Biochemist: The target is a DC1 domain-containing protein from Lamiales: MKHFSHPHGLEQSEVQKEEEIICSGCEQELSGLAYICKKRNCDFLLHESCFKLPPNIQHKFHSDHPLDLKSGPPEYSLYYPCDACGDSINAFVYQCQKCDFKIHVTCAFLPDTEICKSHTHPLNLLHSTPNSSEDDLIYTCDVCDGTLSEGYWCYYCPDCDFGTHLECIKSSDLSKEEDDQEEEEEEESDEEESDQVKLIRARIKAENQMARLEFQMKMAKLNAESMASISRTYF

The starting minibinder is: SPQQRKLLMRMMEISFVLFRAIRKTKDPERKRGLVRNFRFVKEETRKGYISEQNRKNLVKILKEEFGLEVQ

Computed backbone of the complex, before any changes:
């Protein structure tokens, strides 16, 4: 199948969660049914939802102009921030052709209300922090304690004055629980799999967890080496 | 702060280099290593405060382990 974002044909295939694959459209983790390029030396793949993204949308937070789907930032750009979340856009983008407004495809389809595990009320999607009429007001995310920057989108409960970053409402701090839940879901959904396939998947998962720990220890080692160097030059 | 904005811009550039390298890599082990660095960059920029030492460590890792030149 052909897609505007890629010169090669794409085929539907299943991606295993243990493969740690990043979608070429939304930059998020990809598992399950996907559209994959089978050409040699080409690692391009999309969620089914990313493959089916509409080429044009109307968004309520930019209602004066439509947004057009583009396959990536301009070729020369090394800095392409999302106007919704403030993070870099490296892949698909919904962009206004009339002004400099641009957002991630995931941000473009954020629900108007969402549930946060650490809060009892639904949160509302806002296109800026509450009380944005005051330039000196500082708002903090109630999930990560980081700053909610004025002019970027957030999730907010006005009754409790509880606010979060877009990505924090489904908190990455809970990734440990998601891994445990994923094991349960895989076991339930894979009744027909052999014991041999289950053992191979468990081994791959353990290897990936170990590699993440090794990366963390490497960063800690480099930090320690930097502190030792500063100590030698102190005075 | 101006220093934090410069660090954020550097981390976004690293993110972009990593994403391109992931798409070009055919070796599964190299790709997994690049993905772990890409996740780390995204987590670091989400925190709202960027460690200059973590940026320097990433630059070193990317050069020495992956042959990628970044600032």
């Amino acid at each position: 199948m052909k897609h505007f974002s890629h010169p090669h044909g794409l085929e539907q295939s299943e991606v295993q969660k243990e493969e740690e694959i990043i979608c070429s459209g939304c930059e998020q983790e990809l598992s399950g049914l996907a559209y994959i390029c089978k050409k040699r030396n080409c690692d391009f793949l999309l969620h089914e939802s990313c493959f089916k993204l509409p080429p044009n949308i109307q968004h309520k937070f930019h209602s004066d102009h439509p947004l057009d789907l583009k396959s990536g930032p301009p070729e020369y750009s090394l800095y392409y921030p999302c106007d919704a979340c403030g993070d870099s856009i490296n892949a698909f983008v919904y962009q206004c052709q009339k002004c400099d407004f641009k957002i991630h495809v995931t941000c473009a389809f954020l629900p108007d209300t969402e549930i946060c595990k650490s809060h009892t009320h639904p949160l509302n999607l806002l296109h800026s922090t509450p009380n944005s009429s005051e330039d000196d007001l500082i708002y903090t995310c109630d999930v990560c304690d980081g700053t909610l920057s004025e002019g970027y989108w957030c999730y907010y409960c006005p009754d409790c004055d509880f606010g979060t970053h877009l990505e924090c409402i489904k908190s990455s701090d809970l990734s440990k629980e998601e891994d445990d839940q994923e094991e349960e879901e895989e076991e339930e959904s894979d009744e027909e799999e052999s014991d041999q396939v289950k053992l191979i998947r468990a081994r791959i998962k353990a290897e990936n967890q170990m590699a993440r720990l090794e990366f963390q220890m490497k960063m800690a080692k480099l930090n320690a080496e930097s502190m030792a160097s500063i100590s030698r030059t102190y005075f | 702060s101006p220093q934090q904005r410069k660090l954020l811009m550097r981390m976004m550039e690293i993110s972009f280099v990593l994403f391109r390298a992931i798409r070009k890599t055919k070796d599964p082990e190299r790709k997994r290593g690049l993905v772990r660095n890409f996740r780390f960059v995204k987590e670091e920029t989400r925190k709202g405060y960027i460690s200059e030492q973590n940026r320097k460590n990433l630059v070193k890792i990317l050069k020495e382990e992956f042959g990628l030149e970044v600032q």

Every structure and binding outcome here is computed, not measured. Does the Met9Arg, Phe16Arg variant lose affinity?

Structural biologist: No, it gains predicted affinity and becomes the reference, the design that later swaps build on. Either residue at binder position 9 rests on target Tyr79. Arg16 keeps phenylalanine's contacts with target Leu78 and Asn90, reaches Pro73, and hydrogen-bonds to the Pro74 and Ser77 backbone. A long hydrogen-bond donor plausibly suits this loop, though neither swap is isolated.

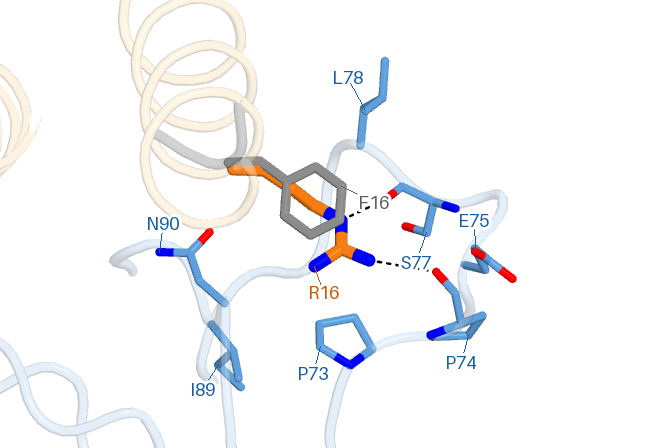
Phe16Arg near target Pro73, Pro74, Ser77 and Leu78, with the old side chain gray, the new orange and target residues blue. Only one of the repeated predictions is pictured each time, with dashes for its possible hydrogen bonds; the discussion ignores those that don't recur across predictions.

Biochemist: Which way does binding move with Ser15Gln and Arg36Gln?

Structural biologist: Upward in the prediction, so both carry forward. The longer Gln15 keeps serine's hydrogen bond to target Asn90 and adds one to Asp87. Gln36 gives up a salt bridge to target Glu20 but lies against Arg212 and Phe215 as well as Ala211. A neutral side chain may sit more comfortably beside that arginine.

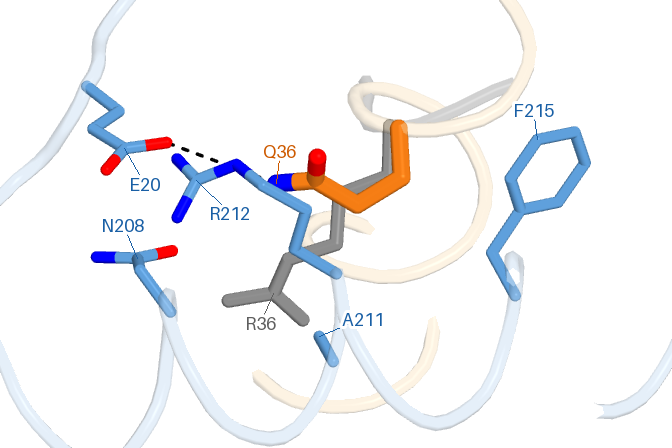
Arg36Gln near target Glu20, Ala211, Arg212 and Phe215.

Biochemist: What happens if Arg46Lys and Asn57Asp go in?

Structural biologist: Predicted binding decreases, and the reference stands. Lys46 still meets target Glu167, but Asp57 loses asparagine's hydrogen bond to target Asn223 and its packing against Met219 and Leu222. The binder shifts, perhaps because a charge fits poorly beside those hydrophobic residues.

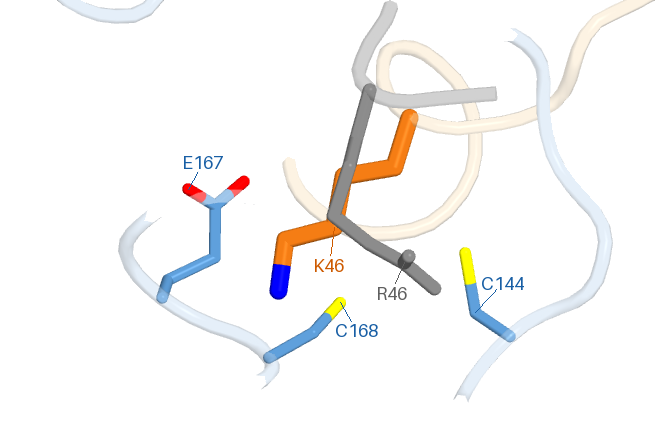
Arg46Lys near target Glu167 and Cys168.

Biochemist: Do Phe38Lys and Asn54Met strengthen binding?

Structural biologist: No, modelled binding gets far weaker. Binder position 38 loses its hydrophobic contact with target Ile22 and only grazes Glu27 and Asn90. As the binder repositions, residue 54 moves from target Met219 to Asn208. Either swap could be responsible.

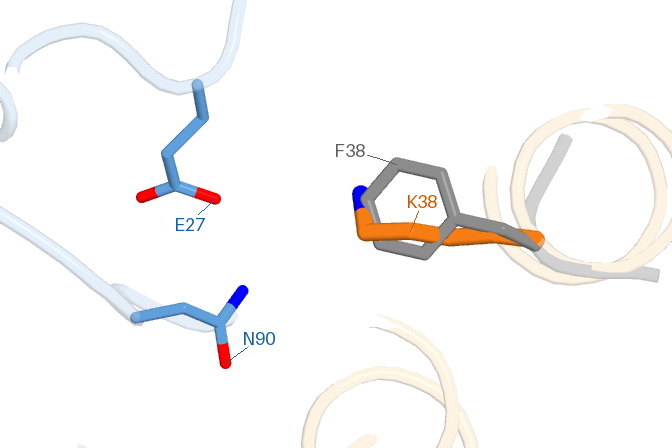
Phe38Lys near target Glu27 and Asn90, with the old binder overlaid on the new pose.

Biochemist: Does the Arg23Leu, Lys47Leu variant lose affinity?

Structural biologist: Yes, predicted affinity falls. Leu23 retains the backbone hydrogen bond to target Asp43 but loses arginine's contact with Phe44, possibly for lack of reach. Lys47 has no steady partner, and Leu47 merely brushes target Cys144.

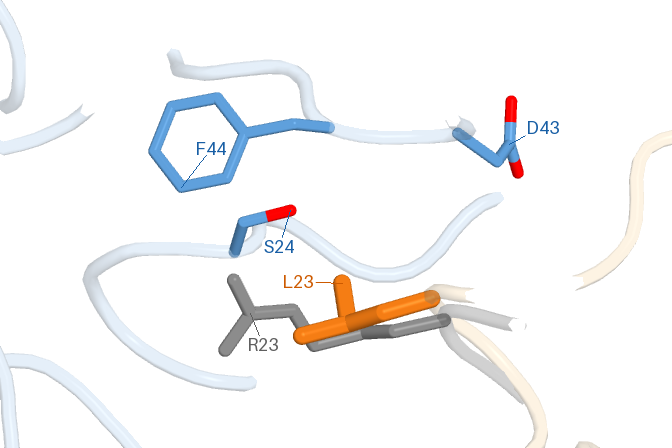
Arg23Leu near target Asp43 and Phe44.

Biochemist: Which direction does binding take with Arg46Lys and Asn57Leu?

Structural biologist: Sharply downward, as computed. Lys46 keeps target Glu167, while Leu57 loses target Met219, Leu222 and Asn223, and the binder shifts. Charge alone therefore cannot explain both variants at 57. Neither leucine nor aspartate has asparagine's side-chain hydrogen-bond donor, which may matter more.

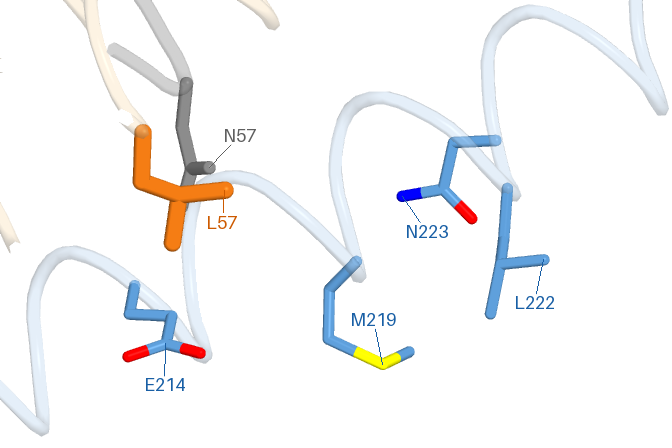
Asn57Leu near target Met219, Leu222 and Asn223.

Biochemist: Suppose Arg16Glu and Phe40Ile are introduced. What happens?

Structural biologist: Predicted binding drops steeply. The binder cannot be placed reliably, so its new contacts are unknown. Glutamate cannot donate Arg16's hydrogen bond to the target's Ser77 backbone, and isoleucine may cover target Phe215 and Met219 less well than Phe40.

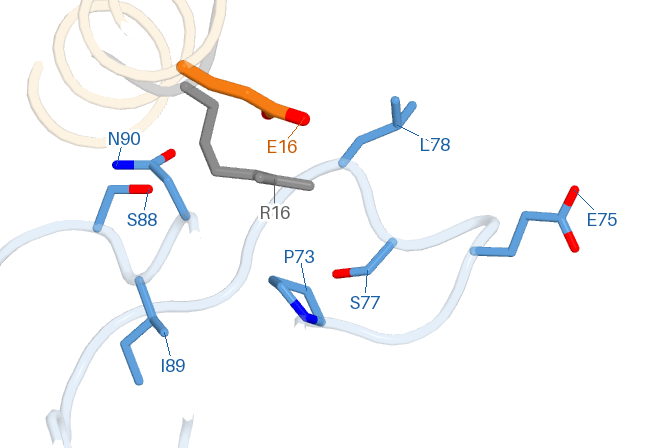
Arg16Glu near target Pro73, Ser77 and Leu78.

Biochemist: Do Phe38His and Gln53Ser strengthen binding?

Structural biologist: No, it is predicted to be far weaker, again without a trustworthy arrangement. Histidine is more polar than the ring resting on target Ile22, and serine may be too short for glutamine's hydrogen bond to target Ser226. Both explanations are inferences.

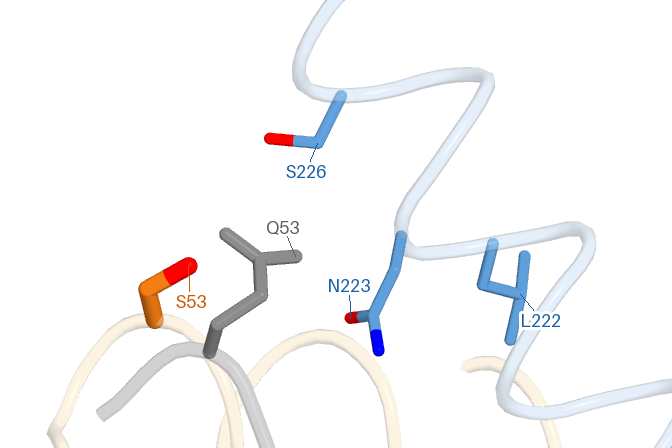
Gln53Ser near target Asn223 and Ser226, with the variant overlaid on the reference pose.

Biochemist: Is affinity lost with Phe38Lys and Arg46Asp?

Structural biologist: Yes, the computed loss is large, and no dependable binding position emerges. Asp46 would put a negative charge near target Glu167. Every variant replacing binder Phe38 fares badly, suggesting that its ring matters, although each carries a second swap.

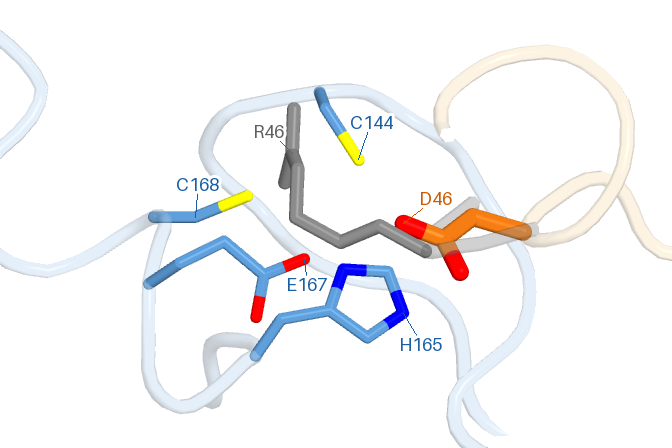
Arg46Asp near target His165, Glu167 and Cys168.

Biochemist: For Asn37Ile, which way does binding go?

Structural biologist: Upward: predicted binding improves, making this the reference. Both side chains touch target Phe215, but nonpolar isoleucine probably suits the aromatic ring better than an amide does. Binder Leu58 also gains contact with target Met219, while binder Gln36 loses its contact with Phe215. Here one swap earns the credit.

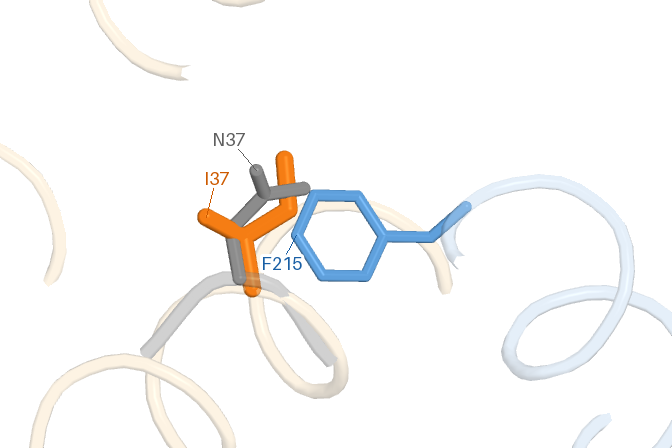
Asn37Ile beside target Phe215.

Biochemist: What happens with Arg9Met and Lys26Arg?

Structural biologist: Modelled binding stays about level, so the reference is unchanged. Met9 meets target Tyr79 as arginine does, suggesting that charge is dispensable there. Lys26 lies against target Asn41 and Asp43, whereas Arg26 keeps Asn41 and hydrogen-bonds to the target backbone at Cys37, Lys39 and Cys42. The contacts don't explain why those extra bonds bring no net gain.

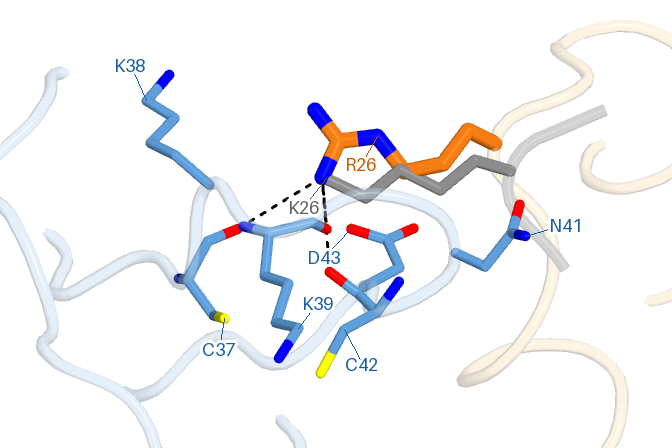
Lys26Arg near target Cys37, Lys39, Asn41 and Cys42.

Biochemist: Do Phe19Leu and Lys42His tighten binding?

Structural biologist: No, expected binding weakens greatly. Phe19 covers target Ser24, Asn90 and Ala91, while the smaller leucine touches Glu27 and Asn90. His42, shorter and mostly neutral, loses lysine's salt bridge to target Glu27. Binder Gln15 also loses its hydrogen bonds, so the damage may be shared.

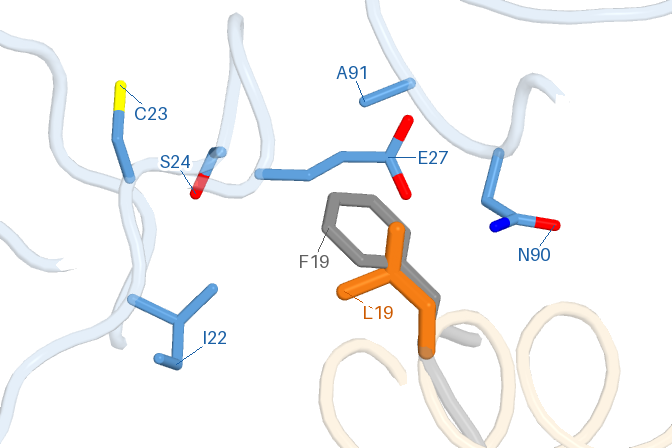
Phe19Leu near target Ser24, Glu27, Asn90 and Ala91.

Biochemist: Does the Arg16Leu, Gln36Arg variant lose affinity?

Structural biologist: Yes, according to the prediction. Leu16 keeps target Asn90 but loses Pro73, Leu78 and the bond to the Ser77 backbone. In this reference, Gln36 hydrogen-bonds to target Glu20 and Arg212. Arg36 forfeits those bonds and sets its positive charge beside that arginine, which probably repels it.

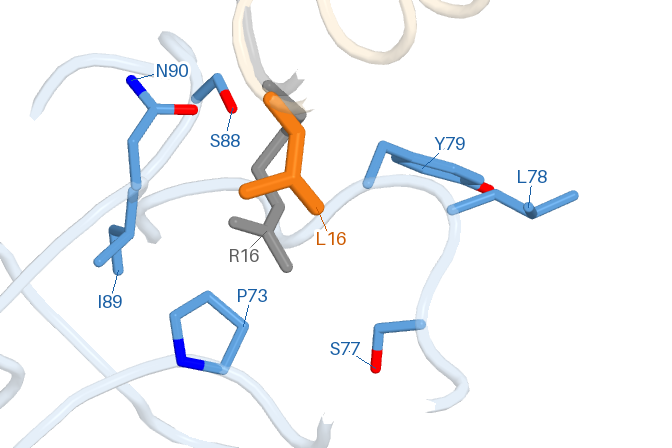
Arg16Leu near target Pro73, Ser77, Leu78 and Asn90.

Biochemist: Does Arg46Lys alone move binding either way?

Structural biologist: There is no clear predicted change, and the reference keeps Arg46. Lysine loses target Cys168 but preserves a positive charge by Glu167. That tolerance points to binder position 57 as the likelier problem in the earlier pairs, though those lack Ile37.

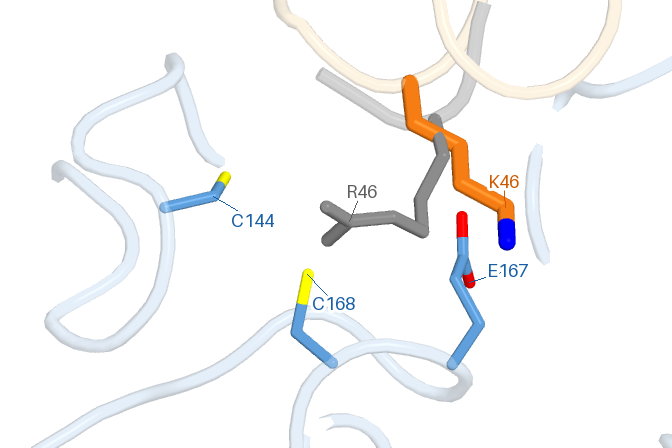
Arg46Lys near target Cys144, Glu167 and Cys168.

Biochemist: What happens on introducing Phe19Thr and Lys60Trp?

Structural biologist: Computed binding decreases sharply. Trp60 touches target Leu222 as lysine does, but the small Thr19 leaves the ring's site to hydrogen-bond with target Ser88. The binder shifts, and its Arg9 and Met12 lose target Tyr79. Losing the ring is a plausible but unisolated cause.

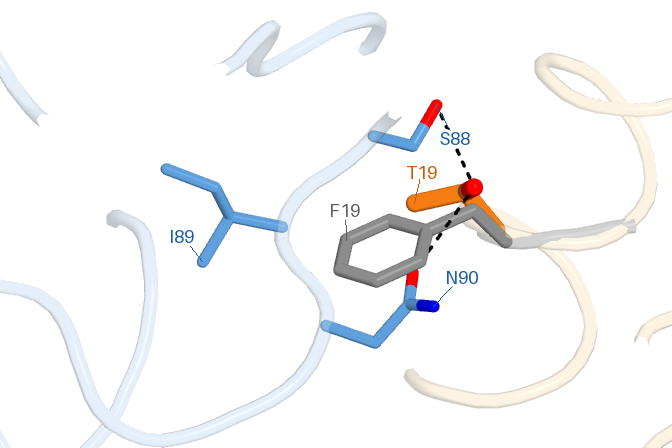
Phe19Thr near target Ser88, Ile89 and Asn90, with the old binder overlaid on the new pose.

Biochemist: Which design is best overall?

Structural biologist: The one carrying Met9Arg, Ser15Gln, Phe16Arg, Arg36Gln and Asn37Ile, predicted to bind far better than the start: SPQQRKLLRRMMEIQRVLFRAIRKTKDPERKRGLVQIFRFVKEETRKGYISEQNRKNLVKILKEEFGLEVQ

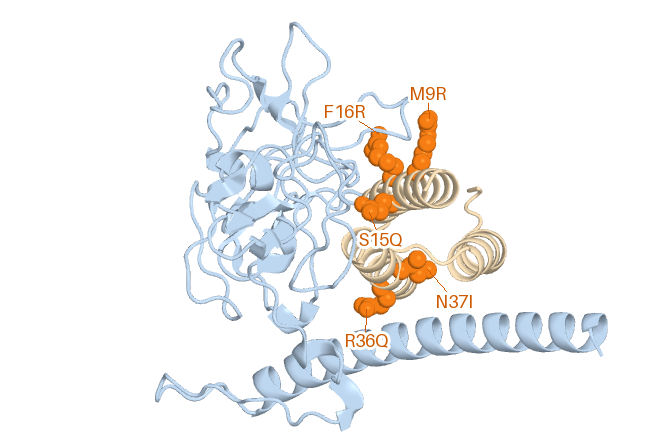
The final complex, with the target pale blue, the binder pale orange and the changed side chains as orange spheres.

Biochemist: What does this target want from a binder?

Structural biologist: Against the target's loops, the predictions favor hydrogen-bond donors at binder Gln15 and Arg16, aromatic rings at Phe19 and Phe38, and Lys42 facing target Glu27. Against the helix bearing target Phe215 and Met219, they favor the binder's hydrophobic Ile37 and Phe40, bordered by the neutral amides Gln36 and Asn57. Binder position 46 accepts arginine or lysine.

They disfavor replacing those rings or Asn57, putting glutamate or leucine at 16, and placing like charges near target Arg212 or Glu167. Most of this rests on paired swaps, and only Ile37 shows a predicted benefit on its own.